# A minibinder against a bacterial nucleotidase

Target, a bacterial nucleotidase: MMRDTVVVDIDGCLNYYPNPLKMWAEVLLNLDSHNSKRAIEKSNDFNLVKETYRKSEIFKYFLPRKGVKEFFEKIKSRGHHILLLTSRNPDKNPNVESLTREWLDKYSIPFDTILFTKNKSENVKQGEDKIIMVIEDEPDFLDSFDGLNTEIVVFKNELNEHIKKPHFHSVSSWAEIERLYESFVSK

Starting binder: MSEYEKRSKFLEKLLKRLYKKYDEMIKNPSPDNRKKLYLIERMIVEIQKQVKDDKAEEKKERS

The predicted pose of the binder on its target:
């Protein structure tokens, strides 16, 4: 039975992605610090280096964003469901699901359901229960959510600055997400 | 040269870069460098593991 639900991406929303990939690549490609992700992607060997990242267990050592645990605890105490949708790919790393669950447990981040899928929009459609909001940073996924009957929240980063949709809610912190959440549920 | 041997040679080059970066950072202790050193240590372990895995796959291809 589905309850009123908050849908959340992992990379870029629960953690500071793309910064971990950027640091990984900058060290291994012997580049200066403070590069944009787009500049790093132009380097020779970037695809090979990115594959080493994807095959690694480094995910379990990432810091969570400030305020994630506290907000998730708050909305669960109100009886709302937390659905995590991630495009982390078990075909690239067969341990990625267990590494992801280990990370969530290590930082005591509560959730109800996690799906490893590239078909995120199918899981954000309204059913019997309300989708309060969907939180995402990836432009292609955000574009796929446009037109769905839910509140769309963009976690701002360098990759999504071009998105100029006035009905999307742009945030830079979980504190801002908490304020949006309160406004959505008070109606 | 097999794909695993090509990849393991590439990964060994990456390990040399990681060791060099590690040595540079231990000479400059700071709170920020300590956090970066921890991550670099984890990266070294991961790339060593991937080299070991690739060499094991290369050995399977020869048998």
């Amino acid at each position: 039975m589905m309850r009123d639900t908050v849908v959340v991406d992992i990379d870029g929303c629960l953690n500071y992605y793309p910064n971990p990939l950027k640091m990984w690549a900058e060290v291994l490609l012997n580049l200066d610090s403070h590069n944009s992700k787009r500049a790093i992607e132009k380097s020779n060997d970037f695809n090979l280096v990115k594959e080493t990242y994807r095959k690694s267990e480094i995910f379990k050592y990432f810091l969570p964003r400030k305020g994630v645990k506290e907000f998730f605890e708050k909305i669960k105490s109100r009886g709302h469901h937390i659905l995590l949708l991630t495009s982390r790919n078990p075909d690239k790393n067969p341990n990625v699901e267990s590494l992801t669950r280990e990370w969530l447990d290590k930082y005591s981040i509560p959730f109800d359901t996690i799906l490893f899928t590239k078909n995120k929009s199918e899981n954000v459609k309204q059913g019997e229960d309300k989708i309060i909001m969907v939180i995402e940073d990836e432009p292609d996924f955000l574009d796929s959510f446009d037109g769905l009957n839910t509140e769309i929240v963009v976690f701002k980063n360098e990759l999504n600055e071009h998105i100029k949709k006035p009905h999307f809610h742009s945030v830079s912190s979980w504190a801002e997400i908490e304020r949006l959440y309160e406004s959505f549920v008070s109606k | 040269m097999s794909e695993y041997e090509k990849r393991s040679k590439f990964l060994e080059k990456l390990l040399k870069r990681l060791y060099k970066k590690y040595d540079e950072m231990i000479k400059n202790p700071s709170p920020d460098n300590r956090k970066k050193l921890y991550l670099i240590e984890r990266m070294i372990v991961e790339i060593q593991k991937q080299v070991k895995d690739d060499k094991a796959e290369e050995k399977k291809e020869r048998s």

All structures and mutation effects below were inferred from computer predictions, not measured.

## Contacts along both binder helices

The first mutant combined F10L and Q50F. In the starting binder, F10 on helix 1 lay against target D45, L48 and V49, while Q50 on helix 2 hydrogen-bonded to the backbone of target T52. The pair made predicted binding weaker. The mutant could not be placed reliably, and either the smaller side chain at 10 or the missing polar group at 50 may have been responsible.

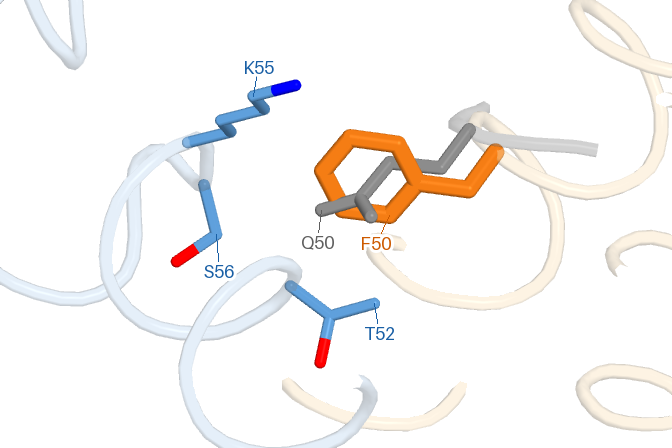
Q50F near target T52, K55 and S56, with the old side chain gray, the new one orange and target residues blue, as in all close-ups. These views use one predicted model apiece and draw its polar contacts as dashes; the text counts only contacts that most of the models share.

K21Q and E46Y replaced a lysine resting on target V27 and a glutamate that touched target S56 and hydrogen-bonded to the E57 backbone. Compared with the parent, still the starting binder, this mutant showed a loss of predicted affinity. Its position on the target was uncertain, so contacts could not explain the loss.

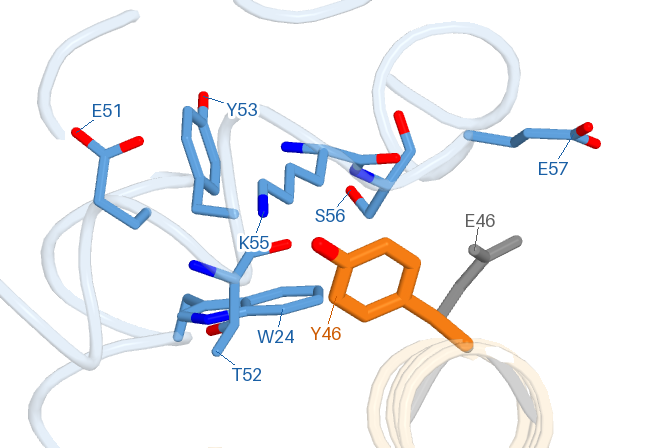
E46Y, overlaid on the parent's pose, near target W24, S56 and E57.

L14G and K21R changed helix 1 residues that touched target L28 and V27, respectively. Modelled binding was judged far better, and this mutant became the parent. R21 kept the V27 contact and added a hydrogen bond to the target L31 backbone. G14 only grazed the target, while binder F10 now reached target L28. Removing the leucine may have let the helix settle differently, although the arginine's contribution was not separated from this.

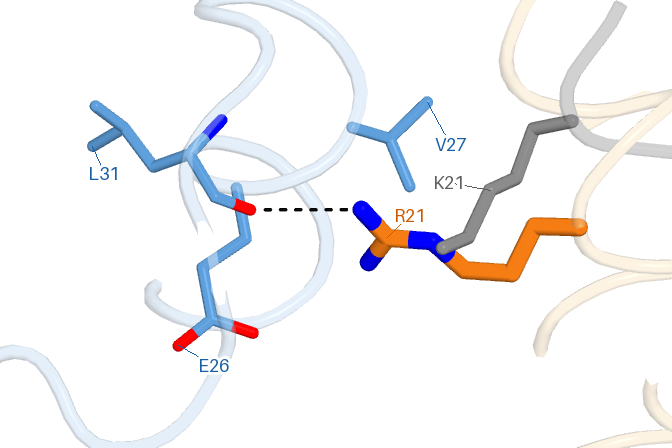
K21R with target E26, V27 and L31.

## Around target V27 to L31, and partner mutations

R17N shortened a binder residue that touched target N30 and hydrogen-bonded to the L28 backbone. Predicted binding improved over the parent, and the mutation was kept. N17 still touched N30 but bonded to the target V27 backbone instead, and binder I47 gained contact with target L28. A short amide plausibly suited this backbone edge better than a long, flexible side chain.

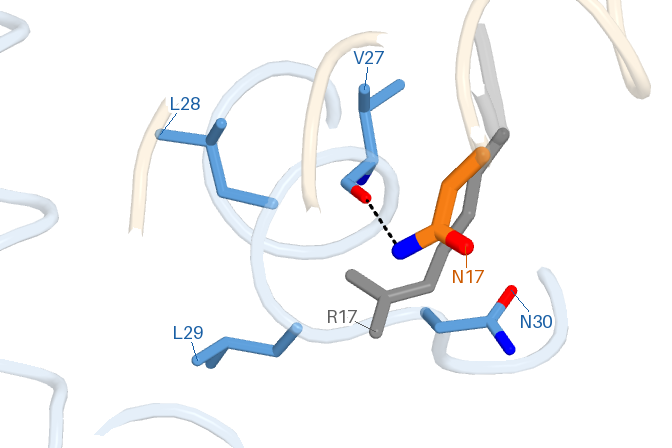
R17N beside target V27 to N30.

M43K and V51L came next, on helix 2. M43 lay against target M23, W24 and V27, whereas V51 had no consistent partner. The pair was expected to weaken the complex greatly. K43 retained only W24, L51 made no lasting contact, and binder K36 and L39 lost target M23. A charge on this hydrophobic patch was the likelier cause, though this mutant alone could not establish it.

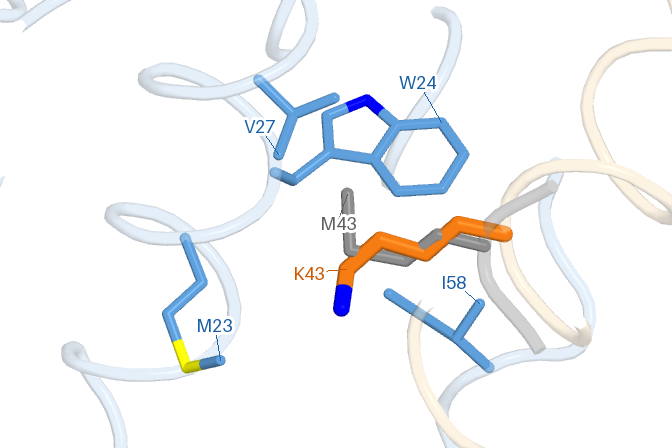
M43K with target M23, W24, V27 and I58.

N17R restored the arginine in place of the asparagine bonded to the target V27 backbone, while R34E reversed a charge with no regular target contact. Together they made predicted binding weaker. R17 hydrogen-bonded to target V27, L28 and N30, but binder R21 lost a bond to the target E26 backbone and binder I47 lost target L28. The ranking agreed with the earlier preference for asparagine, despite the extra bonds at 17, although E34 may have contributed.

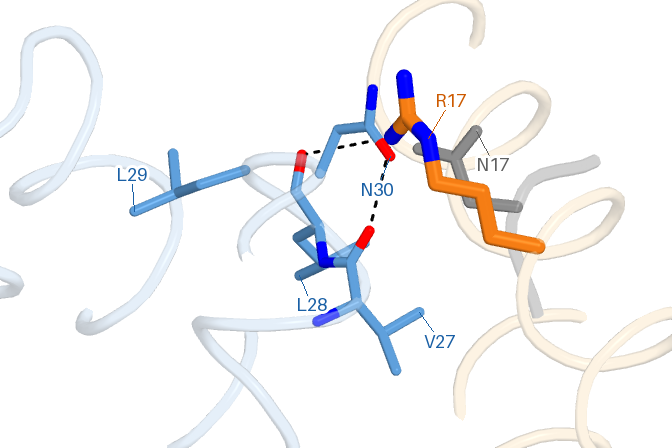
N17R beside target V27 to N30.

N17L and Q50S replaced the binder amides bonded to the backbones of target V27 and T52. Relative to the parent, the mutant showed a large loss of predicted affinity. L17 still touched target N30, but its side chain could not hydrogen-bond, and S50 seemed too short to reach the target. Losing both polar anchors probably explained the drop, in unknown proportions.

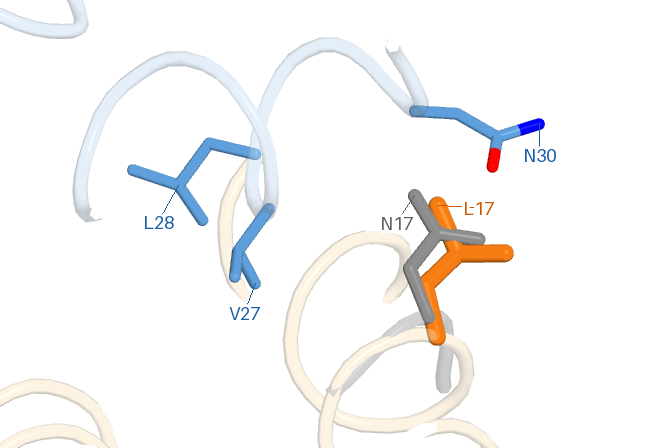
N17L with target V27, L28 and N30.

N17E and R21Y again changed the residue bonded to target V27, along with the arginine that hydrogen-bonded to target N30 and the E26 and L31 backbones. Computed binding was judged far worse. E17 merely touched N30 and Y21 merely touched V27, with all those bonds gone. Backbone carbonyls need hydrogen-bond donors, which a glutamate side chain lacks and a rigid tyrosine may have positioned poorly.

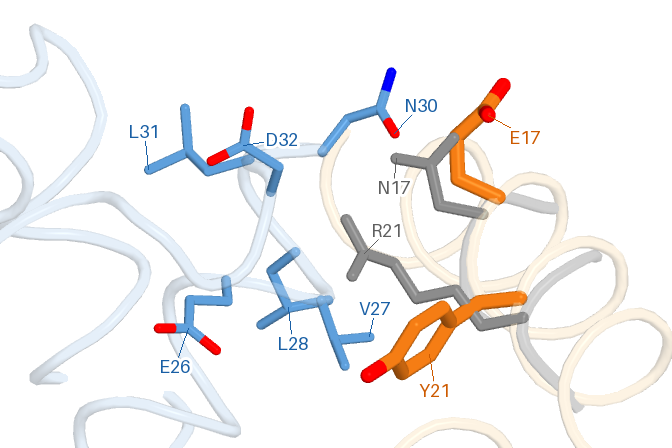
R21Y and N17E near target E26, V27, N30 and L31.

N17Q lengthened the asparagine that met target V27 and N30 by one methylene. Predicted binding deteriorated against the parent. Q17 hydrogen-bonded to N30 but lost the V27 backbone, suggesting that the amide's reach mattered as well as its chemistry.

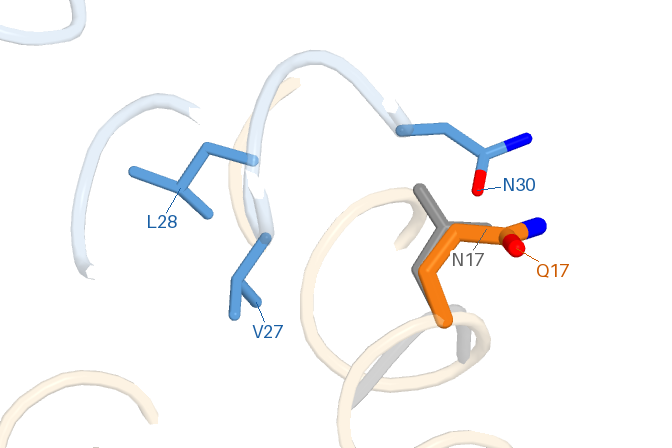
N17Q with target V27, L28 and N30.

## The faces opposite target W24 and E57

L18F enlarged a residue touching target V27. It came with E46R, where the glutamate met target W24 and S56 and bonded to the E57 backbone, close to E57's own negative charge. The pair was expected to strengthen the complex, and both mutations entered the parent. F18 spread across target W24, V27 and L28. R46 formed a salt bridge with target E57, bonded to the S56 backbone and touched Y61, although it sat near the positive K60. Fuller hydrophobic packing and a complementary charge were both plausible sources of the gain.

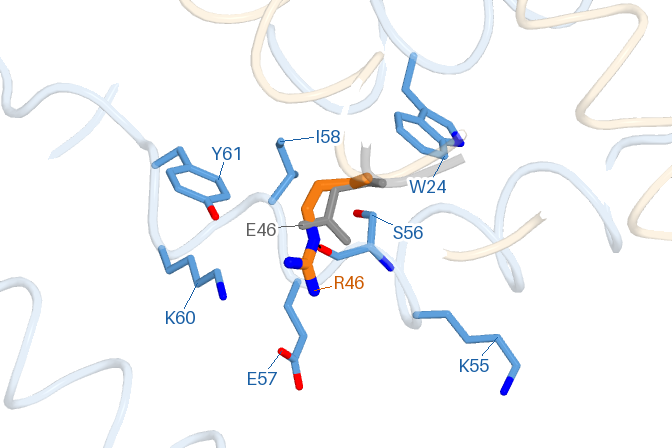
E46R with target W24, S56, E57, K60 and Y61.

F10Y added a hydroxyl to the ring lying on target L28, L29, D45, L48 and V49, and R46N replaced the salt-bridge partner of target E57. These mutations made modelled binding weaker. Y10 gained a hydrogen bond to D45 but lost L28 and L29. N46 bonded to the E57 backbone without pairing charges, and binder F18 lost target W24. The new bonds apparently did not repay the lost packing and salt bridge.

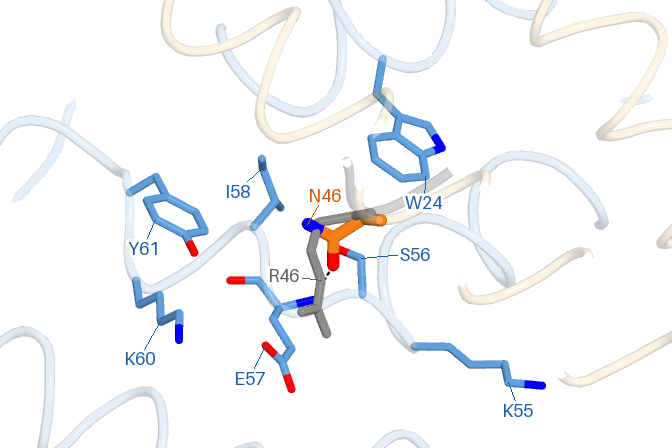
R46N with target S56, E57, K60 and Y61.

G14L returned a leucine where glycine had barely brushed target L28, and I40M changed a residue resting on target M23. Against the parent, this mutant showed a large loss of predicted affinity. No dependable pose emerged. Crowding at 14 would fit the earlier gain with glycine, but neither mutant changed that position alone.

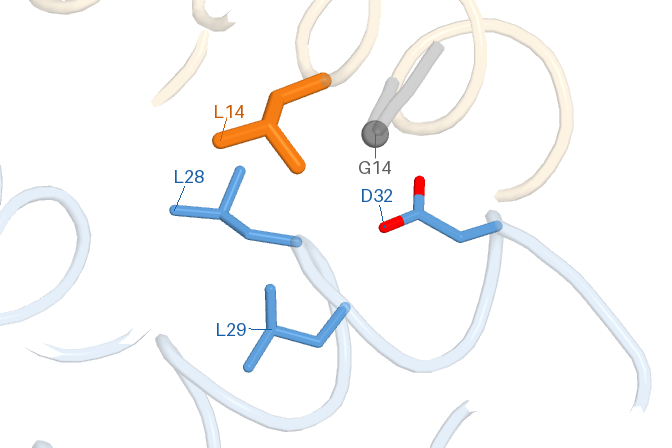
G14L near target L28, L29 and D32.

## The hydrophobic patches and their edges

M43K was then tried alone, with the methionine now nestled among target P20, M23, W24 and I58. Its computed binding was judged far worse than the parent's. The model could not dock it with confidence. Lysine was thus sufficient for a large drop, probably because it brought an unpaired charge into a nonpolar site.

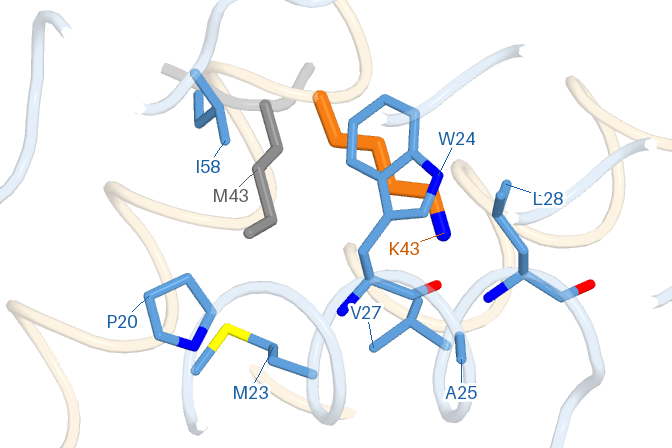
M43K, overlaid on the parent's pose, among target P20, M23, W24 and I58.

I40G removed the side chain that rested on target M23. Predicted binding fell sharply from the parent's level. No reliable pose was found. Glycine may have both uncovered M23 and destabilized helix 2, since its flexible backbone disfavors helices.

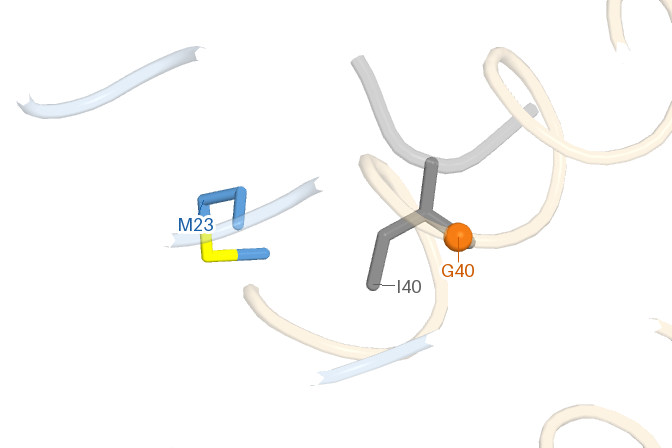
I40G beside target M23.

L11Q put a polar side chain in place of the helix 1 leucine touching target T52. It was expected to weaken the complex. Q11 still touched T52, so the contacts offered no explanation, though glutamine may have been less suited to burial there.

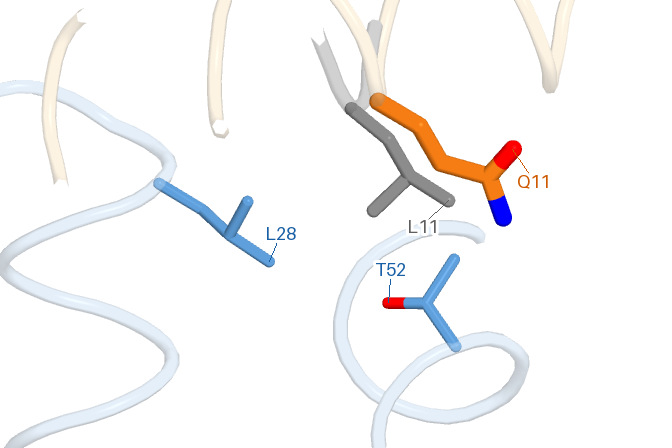
L11Q with target L28 and T52.

F10A removed the ring that spanned target L28, L29, D45, L48 and V49. This made predicted binding much weaker. The mutant had no trustworthy pose, and alanine presumably left the patch unfilled. The paired mutants carrying leucine or tyrosine here were also consistent with a preference for phenylalanine.

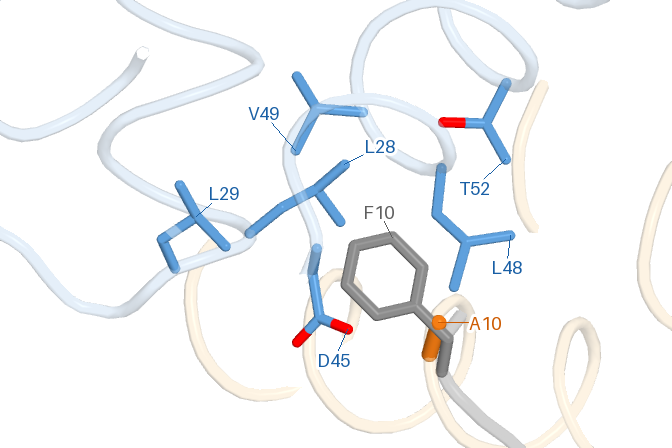
F10A, overlaid on the parent's pose, near target L28, L29, D45, L48 and V49.

K36L and Y38W changed a lysine touching target M23 and a tyrosine lying on target Y61 and L63. Compared with the parent, the mutant showed a loss of predicted affinity. L36 kept M23, but W38 only skimmed Y61 and lost L63, and binder R7 lost target L48. The larger ring may have fitted poorly, although its effect was not isolated.

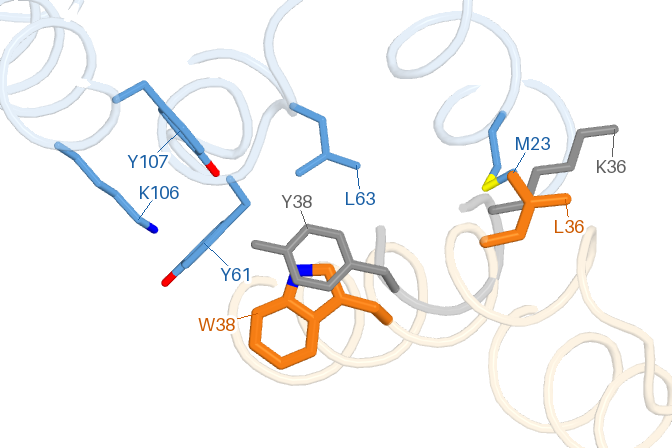
Y38W and K36L with target M23, Y61 and L63.

## What the predictions favored

The best design carried L14G, R17N, L18F, K21R and E46R. It had a confidently modelled interface and far better predicted binding than the starting binder.

Final binder: MSEYEKRSKFLEKGLKNFYKRYDEMIKNPSPDNRKKLYLIERMIVRIQKQVKDDKAEEKKERS

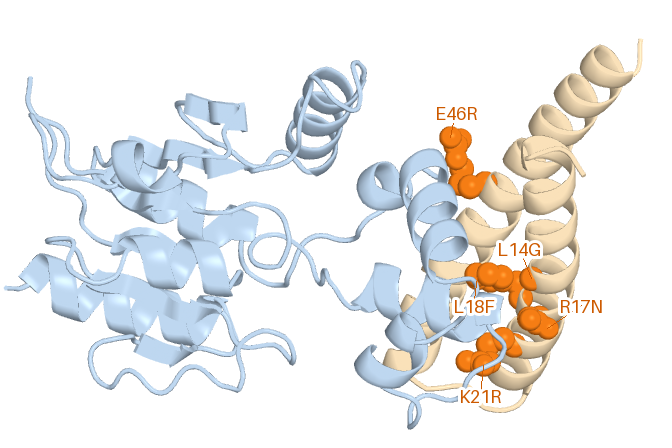
The final complex, with the target pale blue, the binder pale orange and side chains changed from the start shown as orange spheres.

The predictions favored nonpolar side chains on the target's hydrophobic patches: binder F10 over target L28, L29, L48 and V49, binder L11 against target T52, and binder I40 and M43 around target M23. Single mutations supported each of these. They also favored a short amide at binder position 17, facing the target V27 backbone, over arginine or glutamine.

Evidence from paired mutations favored glycine at binder position 14, phenylalanine at 18 against target W24, and tyrosine at 38 against target Y61 and L63. It also pointed to long polar side chains: arginine at 21 for the target L31 backbone, arginine at 46 opposite target E57, and glutamine at 50 for the target T52 backbone.

The changes to avoid, by these predictions, were a charge at binder position 43, stripping the side chain at 10 or 40, a polar residue at 11, and probably bulk at 14 or giving up the backbone hydrogen bonds at 17, 21 and 50.